The target is a DUF3703 domain-containing protein from Actinomycetota. Its binding site is mostly helical, with a hydrophobic surface bordered by arginines.

Target sequence: MNADSARRRAAYRTERDRARRAFAEDDGSAGWRHLERAHVLAQPDAIPHIGSHIAMLRRALIERDPGEAAGQVLRALLAGPASVTGRIPTGNDGRARTPLSERMPIPDDLAPVLPNLPAGQSESSRKRQNG

Starting binder: LSFFRLSDREYEELIEDLEELEREIEDELDDEFESAFDDDDDDDDEEEEAVATLTFQLLFIIARFGGVSPDSAISFFASLFR

Folding the sequences together gives this model.
Amino acid sequence: MNADSARRRAAYRTERDRARRAFAEDDGSAGWRHLERAHVLAQPDAIPHIGSHIAMLRRALIERDPGEAAGQVLRALLAGPASVTGRIPTGNDGRARTPLSERMPIPDDLAPVLPNLPAGQSESSRKRQNG
Amino acid sequence: LSFFRLSDREYEELIEDLEELEREIEDELDDEFESAFDDDDDDDDEEEEAVATLTFQLLFIIARFGGVSPDSAISFFASLFR
């Protein structure tokens, strides 16, 4: 496992923990935001990719949201093949409301640990940074 | 999907089974450094088998609680290809 993969796995665990804390504090908006970030981090790797959708499915069932739950069943079943074949819509937040194959901008703080970013979404980086 | 036609006990059981599956996946990810026999990037058969196992486990949970009717399964598949 290379250094980027190790950092990606740690970032995934961090976002999953933050989602759990947010839901435990009854902050569903933050909880779902952290699940969405965990999904983006998980997309390249089949096992965590499946796990991220199972977490979203379980949360949708807790909230009694049938549309989200149905979408997460589909996505959990497709996640393994998608990651194994590399046919992932990079940046997709994993939510049922988001079209299954839609590519989305990658948050700048997640981009460094993700492999091959075909979308070129860091237009904000055209200004020089203070190191 | 018709998960919401389950009794309260069945619905809670579905949620608990999914939580257990999440925990198994997290344990798998934690054990990955111990299973460093995957130095070879070409070890797709083992990953594919793990993916298949998780997918079957998920399918069994869903079929038991969410898809007890063949019509529900057919409707689910039809909605995928809209």

The binder's first helix lies along target I47, I54 and L61, pointing acidic side chains at R9, R13, R16, R20 and R58. Its second helix reaches target V73, A76 and L77. All structures and binding changes here come from computation, with no laboratory measurement.

## F3V, F4Y, E26L and L58N

With these four substitutions, the binder is expected to be much weaker. Originally, binder F3 and F4 cover target L61, R64, P66 and V73, E26 pairs with R16 and R20, and L58 sits against I54, A76 and L77. The variant has no reliable pose, but a polar asparagine in that greasy patch is one plausible cost.

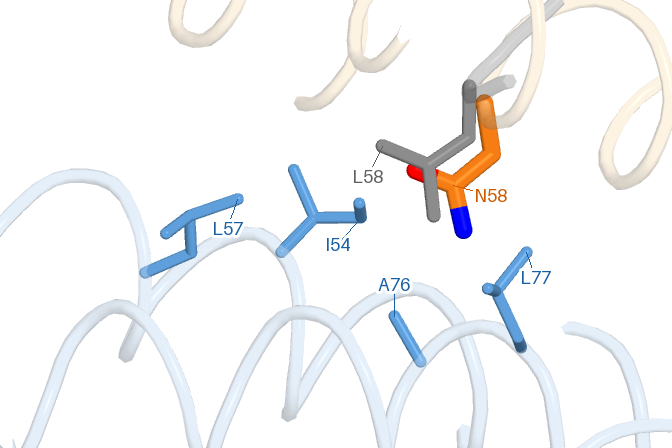
L58N beside target I54, L57, A76 and L77, with the old side chain gray, the new one orange and the target's residues blue. Throughout, dashed lines are the polar contacts of just the one model drawn; the description keeps to bonds found in a majority of the models.

## E19G, E22K, I25V and E26S

Predicted binding is sharply reduced. Binder E22 forms salt bridges with target R16 and R58, so lysine probably turns attraction into repulsion. S26 gives up the bridges to R16 and R20, and G19 only grazes R58. V25 keeps isoleucine's contacts with target I47 and G51.

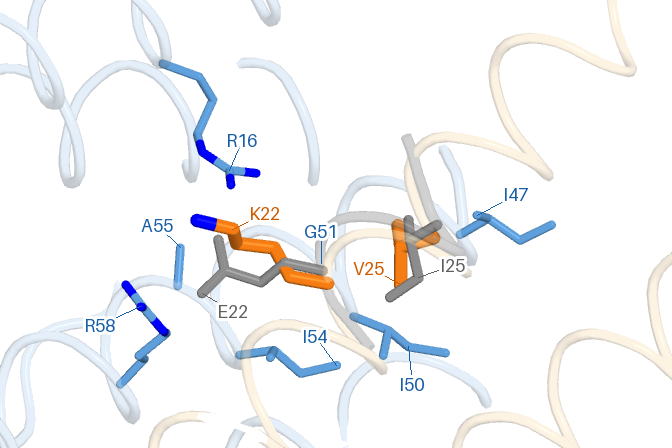
E22K and I25V among target R16, I47, G51, I54 and R58.

## F4E, L18D, L21Y and L59M

The modelled interface deteriorates badly, leaving no trustworthy pose. In the current lead, binder L18 nestles against target I54, L57 and R58, with L21 also on I54. Burying aspartate there is likely costly, although changing F4 (on target R64 and P66) and L59 (on L77) may contribute.

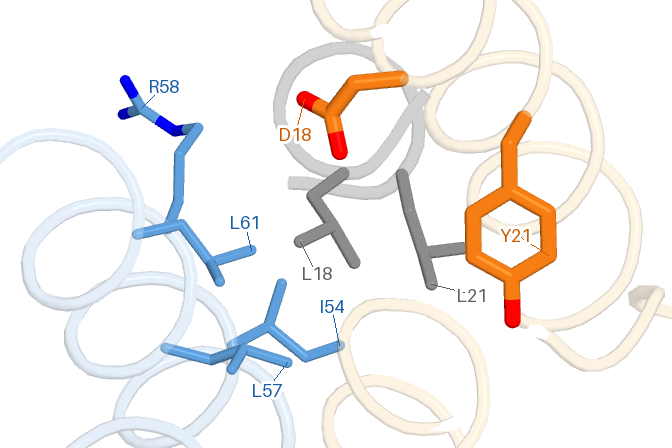
L18D and L21Y overlaid on the earlier pose, near target I54, L57, R58 and L61.

## F33E and A36E

This pair leaves predicted binding essentially unchanged. Neither original residue touches the target steadily. Binder E33 gains a salt bridge to target R13, while E36 finds no partner. An extra ion pair evidently need not pay off, and the starting design remains the lead.

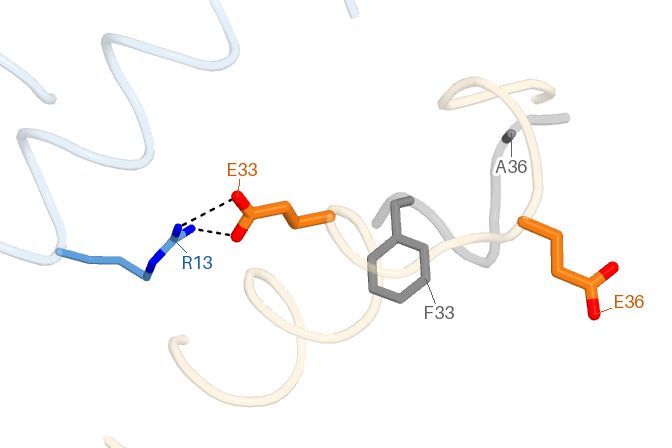
F33E and A36E with target R13.

## E19L and A36E

Again, predicted binding hardly moves. Leucine at binder position 19 leans on target R58 as glutamate does, suggesting that this contact needs no charge. E36 now touches target M1, with no apparent benefit.

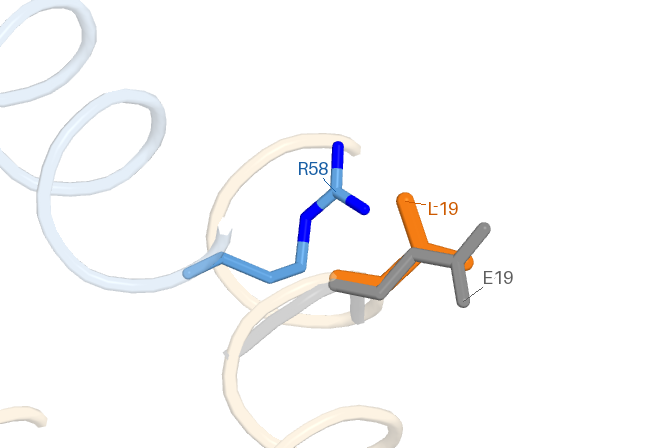
E19L next to target R58.

## D30E and L59M

This variant is expected to bind about as well as the lead. The longer acid at binder position 30 preserves the salt bridge to target R13. M59 only brushes target L77, so leucine's closer packing there seems dispensable.

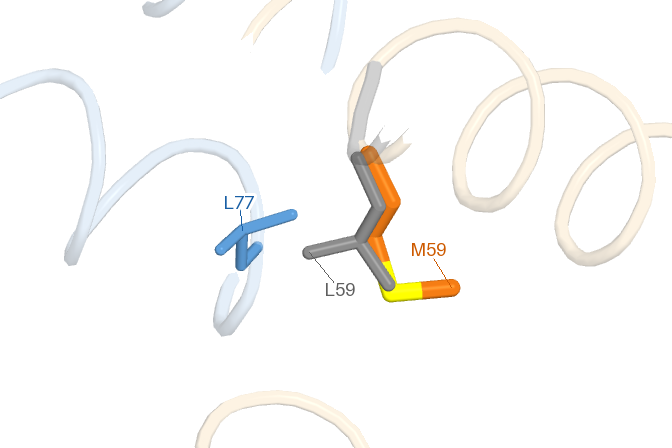
L59M next to target L77.

## Y11R, I25V, E32Q and R82S

Together, these substitutions are predicted to make the binder bind more tightly. Binder R11 retains tyrosine's hydrogen bond to the target L61 backbone and its packing on L61 and R64, despite bringing a like charge near R64. V25 still fits against target I47 and G51, Q32 trades a salt bridge to R9 for a hydrogen bond, and position 82 stays off the interface.

Elsewhere, binder E26 leaves target R16 for R13, and F3 picks up A70. No single substitution can take the credit, and all four carry forward in the new lead.

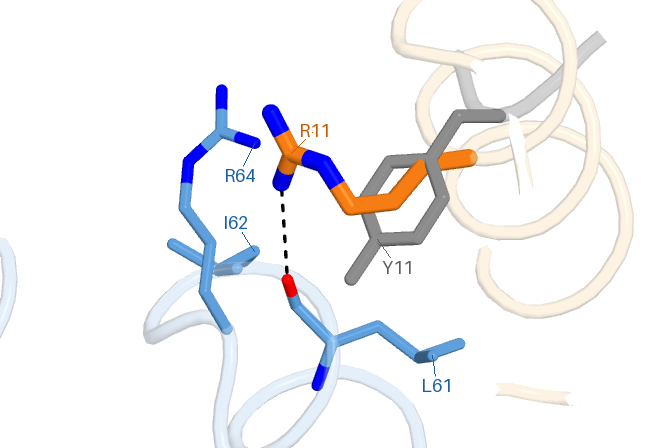
Y11R beside target L61, I62 and R64.

## L1Y, L18Q, V25T and D30H

This set is computed to be strongly unfavorable, and no dependable pose emerges. Glutamine and threonine bring polar groups to where binder L18 and V25 meet target I54, L57 and I47, which may spoil the hydrophobic fit. Histidine also replaces the acid paired with target R13, and tyrosine replaces the leucine on V73.

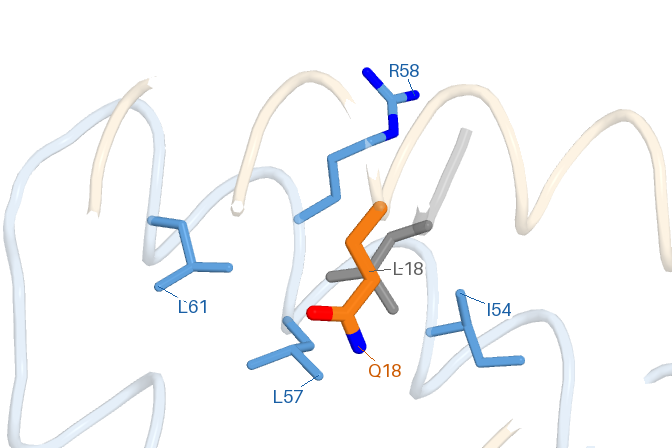
L18Q overlaid on the earlier pose, among target I54, L57, R58 and L61.

## E26Q and Q32V

The result is expected to be a weaker binder. Binder E26 holds target R13 through a salt bridge and a backbone hydrogen bond, whereas neutral Q26 scarcely reaches it. Valine cannot supply Q32's hydrogen bond to target R9. Far away, binder F3 also loses target L61, A70 and V73, so the cost may extend beyond these polar contacts.

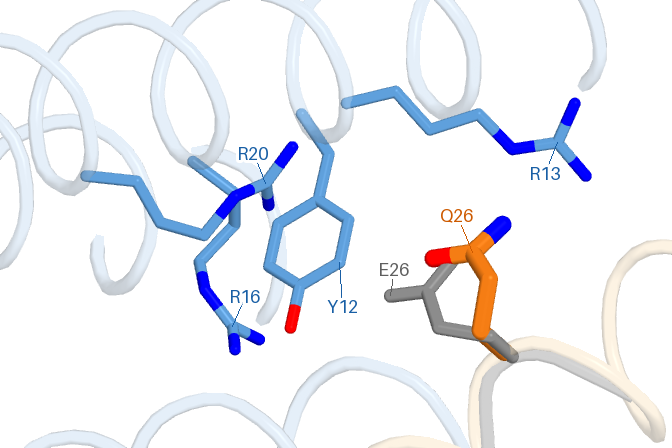
E26Q near target Y12, R13, R16 and R20.

## E24D and L59V

Predicted binding stays about level. Binder position 24 has no lasting target contact with either acid. V59, like methionine earlier, barely reaches target L77, another hint that this contact is secondary.

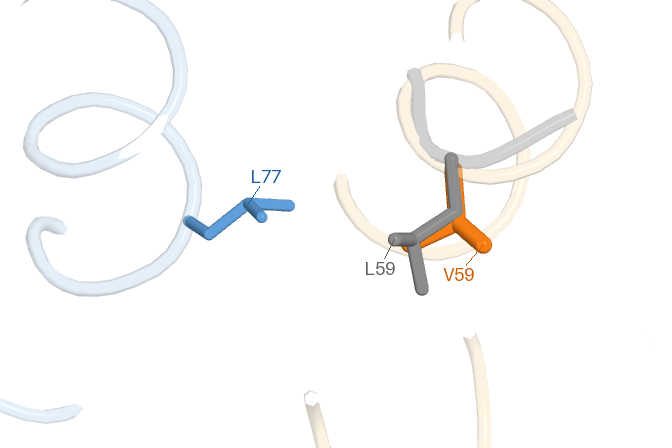
L59V next to target L77.

## L18N, E22M, D30F and A50S

Here predicted binding falls steeply, and the pose is uncertain. The variant removes the acids that pair with target R13, R16 and R58, and puts polar asparagine against I54 and L57. Either change could be damaging. Binder A50 has only a glancing contact with target I47 to lose.

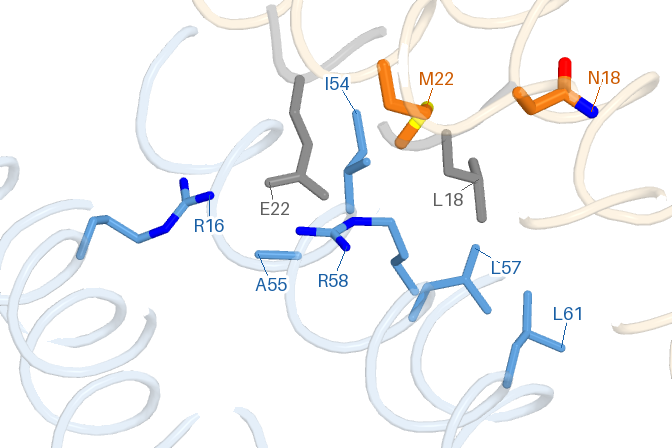
E22M and L18N overlaid on the earlier pose, near target R16, I54, A55, L57 and R58.

## E22W and E47F

The modelled interface deteriorates severely, with no credible pose. Binder E47 merely skims target A46 and I47, making position 22 the likelier cause. Glutamate there packs on target I54 and A55 while pairing with R16 and R58. Tryptophan is much bulkier and has no charge to offer.

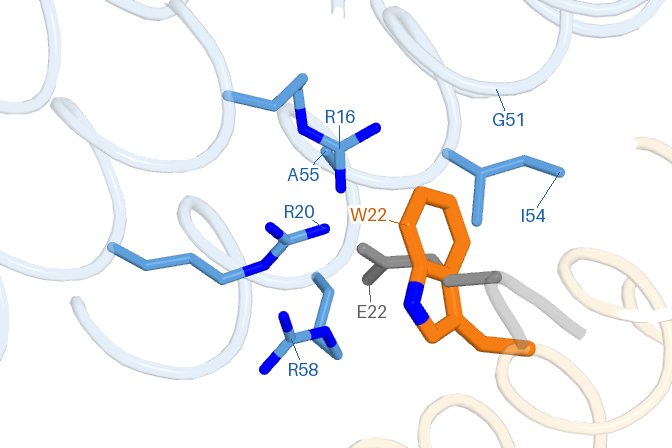
E22W overlaid on the earlier pose, among target R16, R20, I54, A55 and R58.

## L14N, E22P, F77L and L80Y

This variant is predicted to bind far more weakly and cannot be placed reliably. Proline removes binder E22's charge and probably disrupts the first helix, while asparagine replaces the leucine resting on target L61. Binder F77 and L80 make only marginal contacts in the lead, with target L77 and L78 respectively.

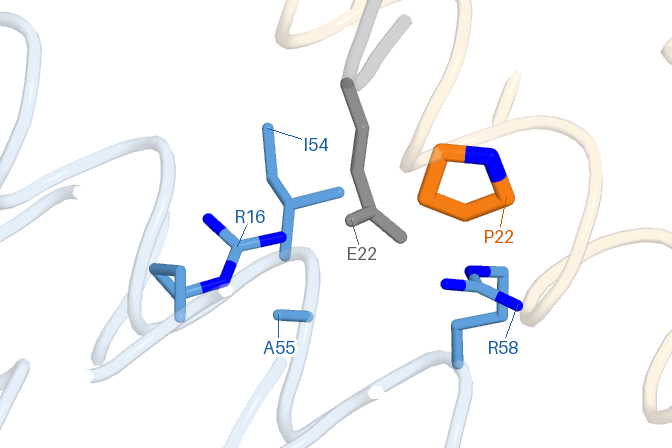
E22P overlaid on the earlier pose, near target R16, I54, A55 and R58.

## I15F, L18W, E28D and E47K

A much weaker binder is expected from this combination. Binder W18 keeps leucine's partners and adds target L61, but F15 loses R58, and neither D28 nor K47 stays in touch with I47. The pose shifts, with binder F3 leaving target A70 and V73 and F4 leaving P66. A new salt bridge from binder E19 to target R58 comes with a like-charge encounter between binder R23 and target R20. The larger rings may be levering the helix out of place.

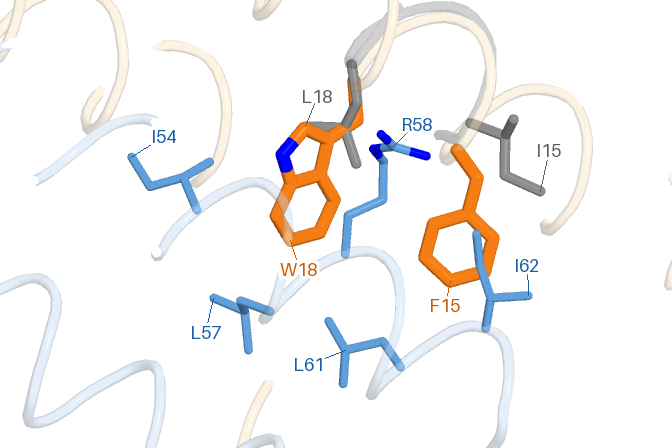
L18W and I15F near target I54, L57, R58, L61 and I62, with the old binder overlaid on the new pose.

## F3Y, L18E, L21F and V51A

Predicted binding is greatly reduced, and the pose is unresolved. Glutamate puts a charge in binder L18's hydrophobic seat, while phenylalanine adds bulk beside target I54. Alanine shortens the side chain covering target I47, I50 and G80, and tyrosine adds a hydroxyl near L61 and V73. Their separate effects are unknown.

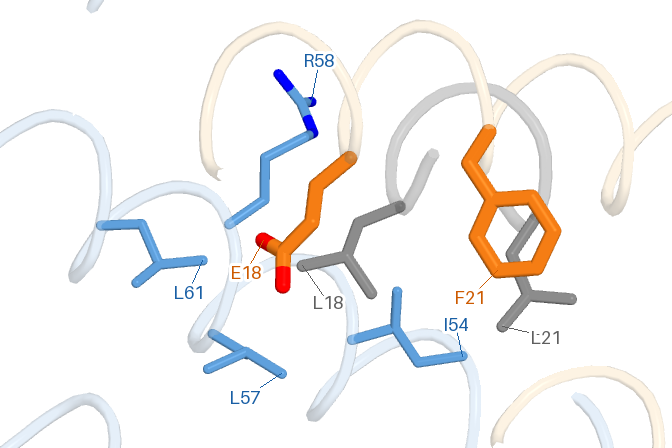
L18E and L21F overlaid on the earlier pose, near target I54, L57, R58 and L61.

## I15V and F33E

Predicted binding is improved, and both substitutions are kept. Binder V15 touches target R58, L61 and I62, just as isoleucine does. Where F33 only grazes target M1 and R9, E33 packs on R9 and forms salt bridges with R9 and R13. Meanwhile, binder E26 loses its backbone hydrogen bond to target R13, and L29 leaves Y12.

The new bridges are an appealing explanation, but F33E makes no clear difference alongside A36E in the starting design. The gain could depend on V15 or on the intervening substitutions.

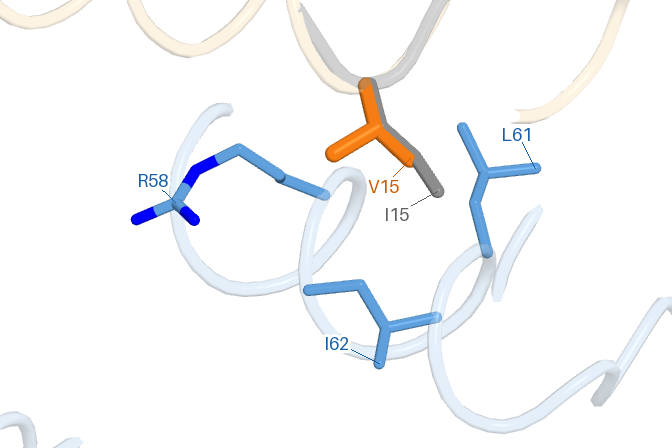
I15V beside target R58, L61 and I62.

## What the target favors

The best design is this last lead, carrying Y11R, I15V, I25V, E32Q, F33E and R82S. It has a confidently modelled interface and is predicted to bind more tightly than the starting design.

Final binder: LSFFRLSDREREELVEDLEELEREVEDELDDQEESAFDDDDDDDDEEEEAVATLTFQLLFIIARFGGVSPDSAISFFASLFS

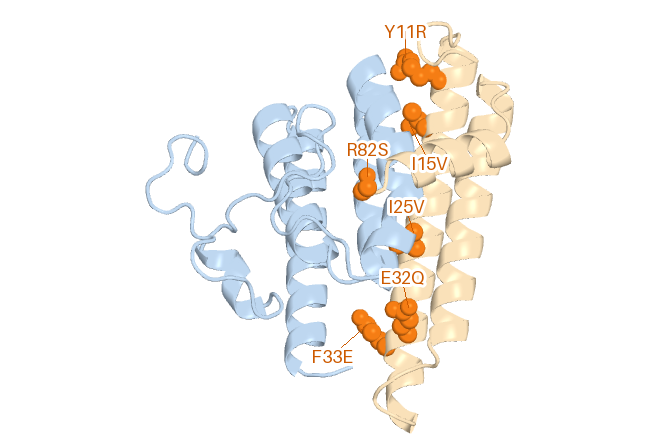
The final complex, with the target pale blue, the binder pale orange and side chains that differ from the start as orange spheres.

The predictions favor modest aliphatic side chains at binder positions 14, 15, 18, 21, 25 and 29, running across target L61, I54 and I47. Valine suffices at 15 and 25. Binder F3, V51, L58 and I62 extend the hydrophobic contact, while positions 19, 24 and 59 tolerate the changes seen in the neutral variants.

Along the arginine border, the predictions favor glutamate at binder position 22 for target R16 and R58, acids at 26, 30 and 33 facing R13 and R9, and a hydrogen-bonding side chain at 32.

They argue against polar, charged or oversized residues at binder position 18, and against giving up E22. Every variant altering either is computed to be strongly unfavorable, although each also carries other substitutions.